Nanobody mutants against a RelE/ParE family toxin

Target, a type II toxin-antitoxin system RelE/ParE family toxin from Roseobacteraceae (possibly one domain of it): MKPKRVTPAADEALAAIFDYINADNPEAAARYYSTALDTFFGLPDGFVPHRASDSLPEVIRALPVPGFGGYTLRIAILDDAVYLITALRPGLTDKMKDDRTLPGWDEV

Starting nanobody (VHH): QVQLQESGGGLVQAGGSLRLSCAASGSIVSTSTVTWYRQAPGKQREWVATMFSSGRTVYASSVEGRFTLSRDNAKNTVYLQMNSLKPEDTAVYYCNLFDGEGYYWGQGTQVTVSS

Predicted starting complex, target first:
Amino acid sequence: MKPKRVTPAADEALAAIFDYINADNPEAAARYYSTALDTFFGLPDGFVPHRASDSLPEVIRALPVPGFGGYTLRIAILDDAVYLITALRPGLTDKMKDDRTLPGWDEV
Amino acid sequence: QVQLQESGGGLVQAGGSLRLSCAASGSIVSTSTVTWYRQAPGKQREWVATMFSSGRTVYASSVEGRFTLSRDNAKNTVYLQMNSLKPEDTAVYYCNLFDGEGYYWGQGTQVTVSS
Repeated sequence: MKPKRVTPAADEALAAIFDYINADNPEAAARYYSTALDTFFGLPDGFVPHRASDSLPEVIRALPVPGFGGYTLRIAILDDAVYLITALRPGLTDKMKDDRTLPGWDEV
Repeated sequence: QVQLQESGGGLVQAGGSLRLSCAASGSIVSTSTVTWYRQAPGKQREWVATMFSSGRTVYASSVEGRFTLSRDNAKNTVYLQMNSLKPEDTAVYYCNLFDGEGYYWGQGTQVTVSS
């Protein structure tokens, strides 16, 4: 079973989303944060979510955060580990042009 | 292996104070996000407070102004100071640590507030 790892950029993204939600609803911010981590660390061994984008490397996948419509995680499924590379708020698309502009991808 | 040990719970009268401790081994609290949750019998686990690695703290509205997070990096421990306790604060309190590589839970410590 591959280990699961969180990049520094993903850690920062989760904290930033926490802050964004916390401005109006501290309890929802905490629920988002715990749900995002539970979703990532609870990903079944061998499960492969949908590709994040046709313009990103195939190993980069998108994972929805249950109960938080439009919030998603970006993961990379590599030989050594499954990495959480960033988290995104609703309405933010992967506007990054390649894997070098996606936060956290450079850290794996 | 990362281990978390909560302590400091007990029985206290309403209006009283307790200080909970979350001592970590195998991971460093000053570079981690540490969160306290609580669970009363028959209820879902409820978020209480979070301390980010930066030292920034955030509290649930039900405890803000009464509970305070702090940490002692030399002891690798996060504290939850609970003042002006109310019967509705009665629960098992759990410490959770996220260190960028793993996500860990303690076994919990019981807090009981009598009226």

The site covered the toxin's N-terminal strand (Lys4 to Val6), the loop residue Thr7 and helical surfaces running from Pro8 to Phe41. The starting nanobody met it with all three CDRs and several framework residues. Numbering is sequential along each chain, with no antibody scheme applied. Every structure and binding outcome here was computed, and nothing was measured. Each mutant was compared with the template, the best design up to that point.

F98Y was predicted to boost binding. In CDR3, Phe98 had rested against the toxin's Val6, Asp11, Leu37 and Phe41. Tyrosine kept those contacts and added a hydrogen bond to Asp11, so its hydroxyl probably suited the polar edge of this hydrophobic patch. The mutant became the template.

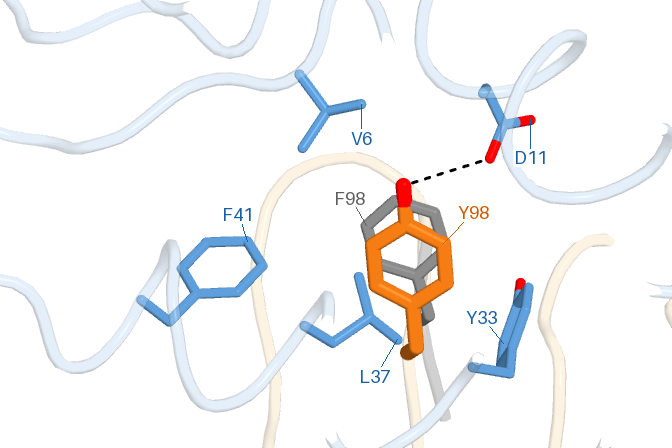
F98Y beside toxin Val6, Asp11, Tyr33, Leu37 and Phe41, with the old side chain gray, the new one orange and toxin residues blue. In every panel, a dashed line is a polar contact in that particular model; a bond that most other predictions lack is treated as absent in the text.

T33N+G100R came out ahead in the prediction. In CDR1, Asn33 retained threonine's hydrogen bond to the toxin's Tyr33 but not its packing. In CDR3, Gly100 had only grazed the toxin's Val6 in the template, whereas Arg100 made backbone and side-chain hydrogen bonds to the Val6 backbone and lay against Val6, Pro8 and Asp11. This mutant alone could not apportion the credit, and both mutations were carried forward.

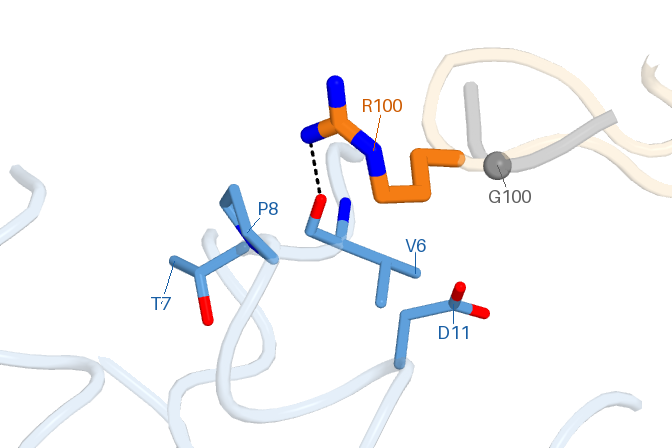
G100R with toxin Val6, Thr7, Pro8 and Asp11.

F52I+R100Y was a much poorer predicted binder. Phe52 in CDR2 had leaned on the toxin's Phe18, while isoleucine found no lasting partner. Tyr100 touched the toxin's Thr7 and Pro8 but gave up the hydrogen bonds to Val6. Either loss could have contributed.

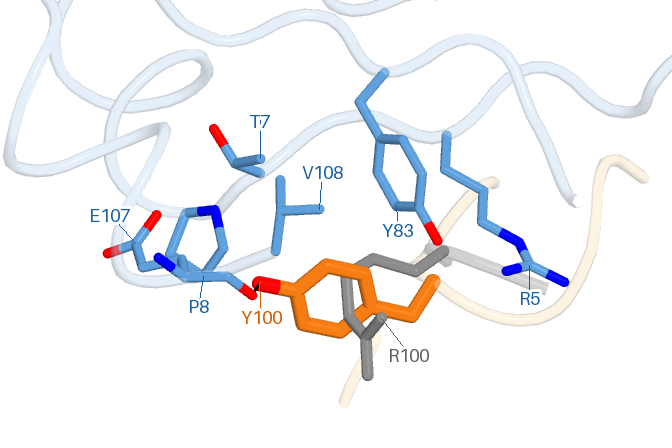
R100Y near toxin Arg5, Thr7, Pro8 and Tyr83, with the old binder overlaid on the new pose.

N33I was predicted to diminish binding. Isoleucine traded the hydrogen bond to the toxin's Tyr33 for nonpolar contact with the same residue, suggesting that a polar partner served better there.

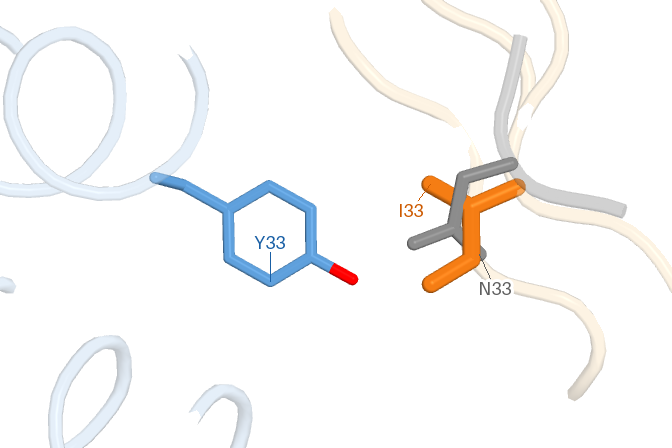
N33I with toxin Tyr33.

Y98I came out far behind in the prediction. Isoleucine still touched the toxin's Leu37 but lost Phe41 and the hydrogen bond to Asp11, which now bonded to the binder's Asn33. Nearby, the binder's Arg100 lost its side-chain bond to Val6 and its contact with Asp11. A short branched side chain apparently could not span the patch.

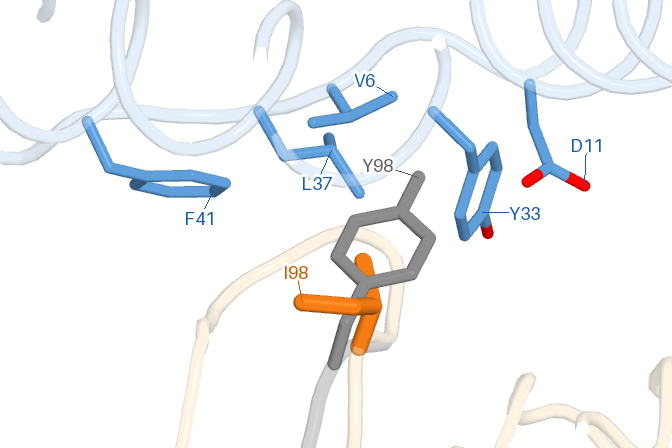
Y98I with toxin Val6, Asp11, Tyr33, Leu37 and Phe41.

Y98H was predicted to be highly damaging. Histidine preserved contact with the toxin's Leu37 and Phe41, but the hydrogen bond to Asp11 disappeared, as did the side-chain bond from the binder's Arg100 to Val6. The smaller, more polar ring probably lacked tyrosine's reach.

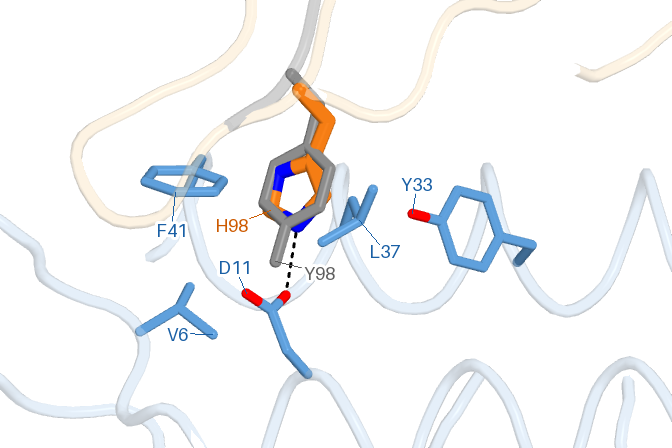
Y98H with toxin Val6, Asp11, Tyr33, Leu37 and Phe41.

F52V was predicted to diminish binding sharply. Valine made no persistent contact where phenylalanine had met the toxin's Phe18. New packing of the binder's Asn33 on Tyr33 and Val58 on Pro26 did not compensate. As with isoleucine, the side chain seemed too short to replace the ring.

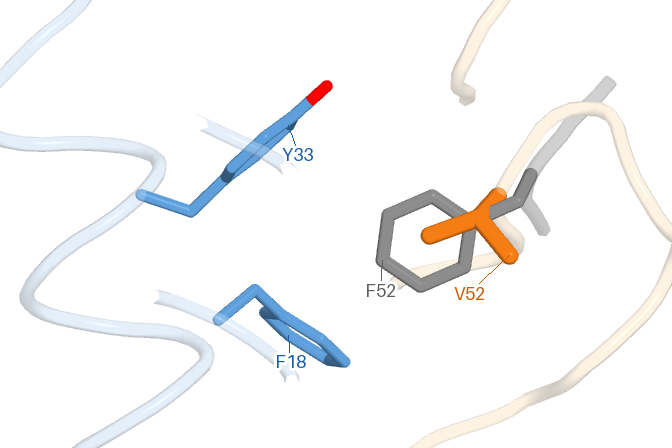
F52V with toxin Phe18 and Tyr33.

Y103R was a much better predicted binder. Tyr103 in CDR3 had lain against the toxin's Leu37, Asp38 and Phe41, with a hydrogen bond to Asp38. Arginine kept Leu37 and Phe41, formed a salt bridge with Asp38 and hydrogen-bonded to both the side chain and backbone of Ser34, which the binder's Tyr37 no longer touched. Its long stem and charged tip plausibly matched this mix of hydrophobic and acidic surface. The mutation joined the template.

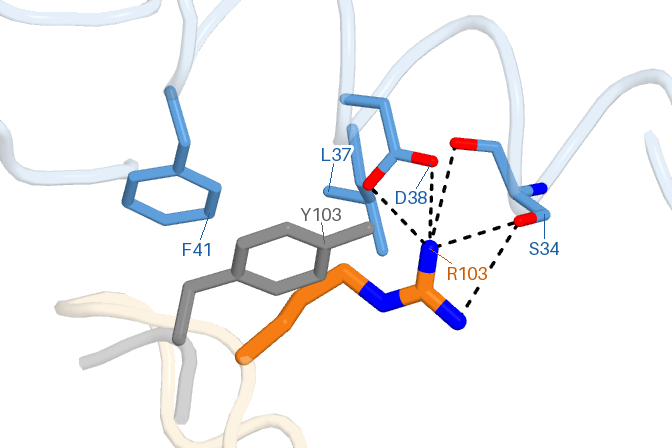
Y103R with toxin Ser34, Leu37, Asp38 and Phe41.

R100G, a reversion, came out behind in the prediction. Glycine held the backbone-to-backbone bond with the toxin's Val6 but lost the second bond and the packing on Val6, Pro8 and Asp11. The binder's Arg103 also lost Phe41 and one bond to Ser34. This isolated a predicted benefit from the Arg100 side chain.

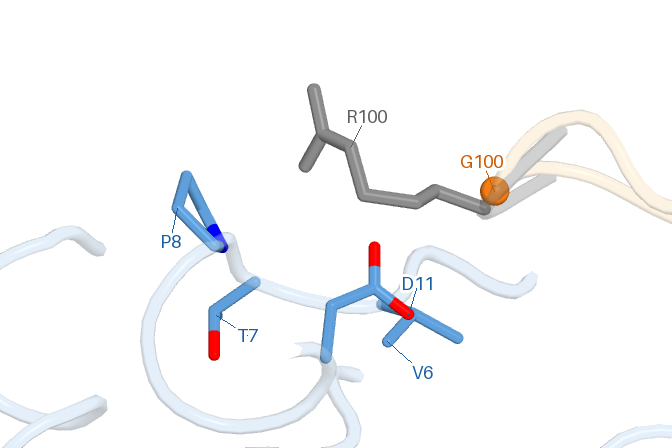
R100G with toxin Val6, Thr7, Pro8 and Asp11.

Y98N was a poorer predicted binder. In this template tyrosine touched the toxin's Val6, Tyr33, Leu37 and Phe41 and bonded to Asp11, whereas asparagine retained only Leu37. The binder's Asn33 picked up Asp11, and Arg100 loosened its hold on Val6. Polarity without a large ring appeared insufficient.

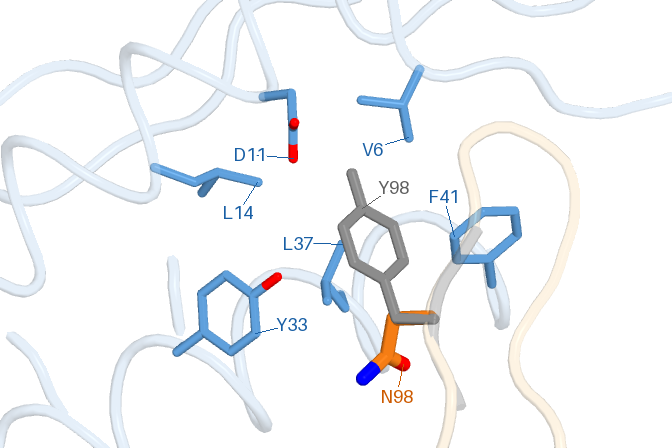
Y98N with toxin Val6, Asp11, Leu14, Tyr33, Leu37 and Phe41.

E101S was predicted to be damaging. Glu101 in CDR3 only brushed the toxin's Lys4, Arg5 and Phe41, and serine still brushed Lys4 and Phe41. The contacts did little to explain the result.

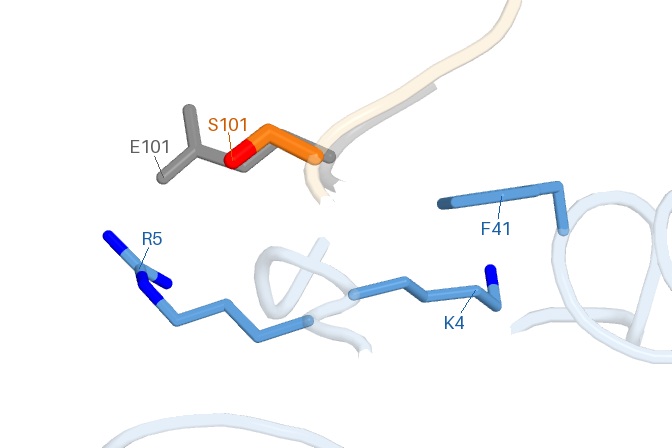
E101S with toxin Lys4, Arg5 and Phe41.

E101D came out behind in the prediction. Aspartate turned a glancing contact with the toxin's Arg5 into a salt bridge, while the binder's Arg103 lost its packing on Ser34. The cause was unclear, but neither keeping the charge nor gaining an ion pair was enough.

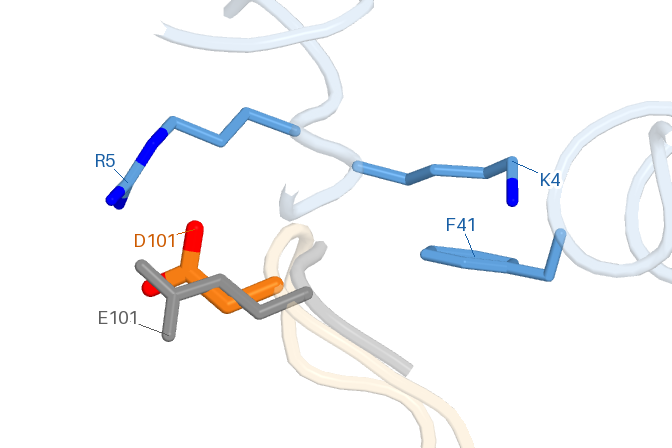
E101D with toxin Lys4, Arg5 and Phe41.

R100F was predicted to diminish binding. Phenylalanine settled against the toxin's Arg5, Thr7 and Tyr83, abandoning both hydrogen bonds to Val6. In the framework, Trp47 moved from the toxin's Pro26 and Glu27 to Phe18, and Ser61 lost its bond to Glu27. Aromatic packing seemed a poor substitute for anchoring to the strand.

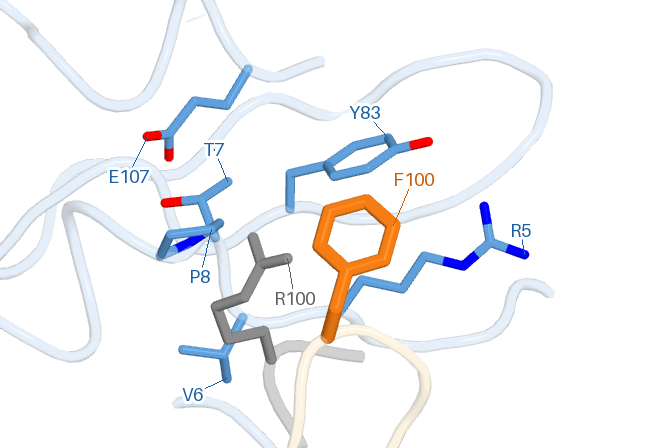
R100F near toxin Arg5, Val6, Thr7, Pro8 and Tyr83, with the old binder overlaid on the new pose.

F52T+R100V was a far poorer predicted binder, and the pose shifted. Thr52 left the toxin's Phe18 and Tyr33 for contact with Asp11 and a hydrogen bond to Glu12. Val100 made a backbone bond to Arg5 in place of those to Val6. Framework contacts with the toxin's Pro26 and Glu27 also went, and the two mutations' effects could not be separated.

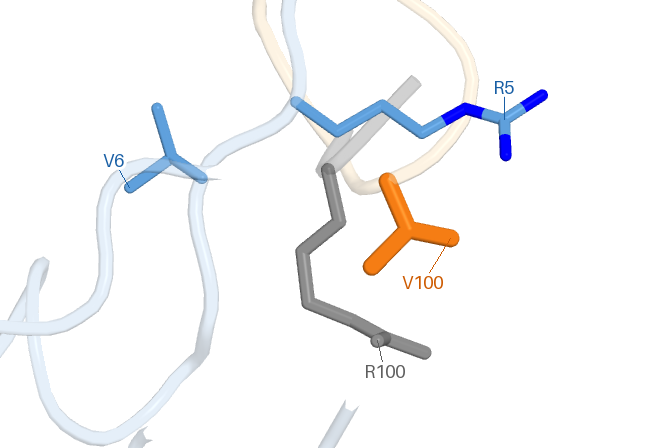
R100V near toxin Arg5 and Val6, with the old binder overlaid on the new pose.

V58I+E101S came out far behind in the prediction. In CDR2, Ile58 added the toxin's Tyr33 to valine's contact with Phe18, while Ser101 only skimmed Arg5. The nanobody moved, with its Arg45 gaining a salt bridge to Asp38 but its Asn33 losing Tyr33 and its Trp47 losing Pro26 and Glu27. E101S alone had cost less, so the bulkier Ile58 may have added to the loss, though it was never tried singly.

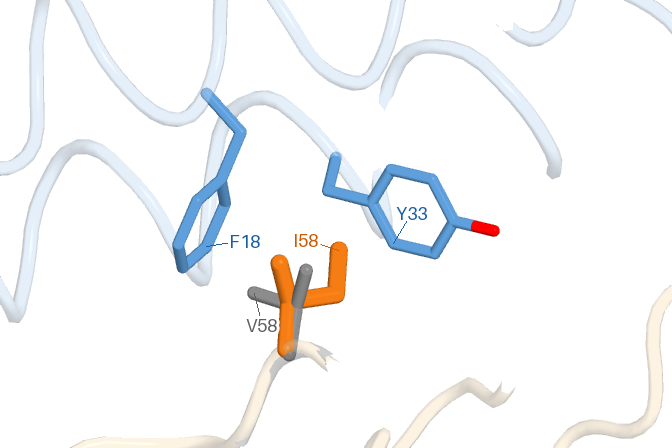
V58I near toxin Phe18 and Tyr33, with the old binder overlaid on the new pose.

Y98I, now on the Arg103 template, was again predicted to be highly damaging. Isoleucine reached the toxin's Val6, Leu37 and Phe41 but lost Tyr33 and the bond to Asp11. The pose changed, separating the binder's Phe52 from Phe18 and its Trp47 from Pro26 and Glu27. Hydrophobic contact alone apparently did not hold the arrangement.

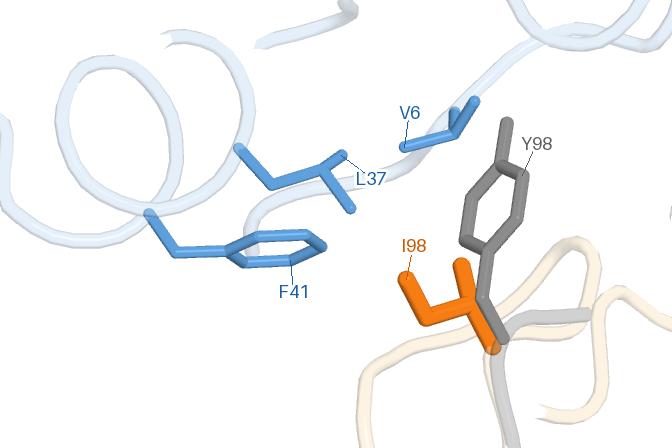
Y98I near toxin Val6, Leu37 and Phe41, with the old binder overlaid on the new pose.

R100K was a poorer predicted binder. Lysine kept the positive charge but, like glycine, made only the backbone bond to the toxin's Val6. The binder's Asn33 switched from Tyr33 to Asp11, and its Trp47 left Pro26 and Glu27. Arginine's flat guanidinium group, with its extra hydrogen-bond donors, probably mattered beyond its charge.

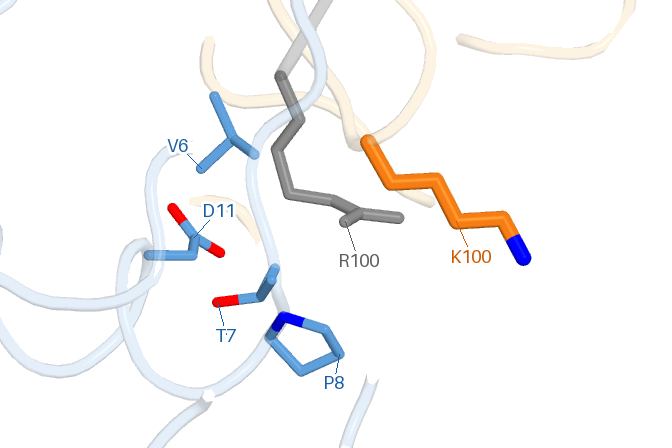
R100K with toxin Val6, Thr7, Pro8 and Asp11.

The best design was T33N+F98Y+G100R+Y103R, a much better predicted binder than the start, with a confidently modelled interface: QVQLQESGGGLVQAGGSLRLSCAASGSIVSTSNVTWYRQAPGKQREWVATMFSSGRTVYASSVEGRFTLSRDNAKNTVYLQMNSLKPEDTAVYYCNLYDREGRYWGQGTQVTVSS

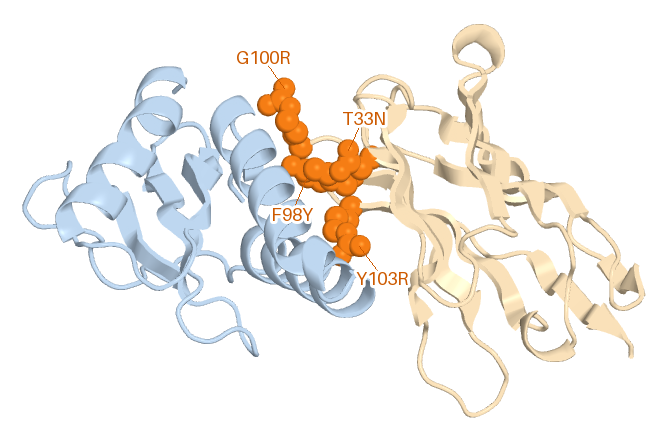
The final complex, with the toxin pale blue, the nanobody pale orange and side chains that differ from the start as orange spheres.

For this toxin, the predictions favored an interface centered on three CDR3 residues: Tyr98 to cover the hydrophobic patch and bond to Asp11, Arg100 to grip the Val6 backbone, and Arg103 to engage Ser34 and Asp38. They also favored the ring of Phe52 against the toxin's Phe18, polar Asn33 facing its Tyr33, and keeping Glu101. The binder's Trp47, Arg56, Val58 and Ser61 supplied further contacts, but none was tested alone. The predictions disfavored smaller side chains at binder positions 52 and 98, isoleucine at 33, and every replacement tried at 100 and 101. New contacts did not pay off when they came at the expense of these anchors or of the framework's hold on the toxin's Pro26 and Glu27.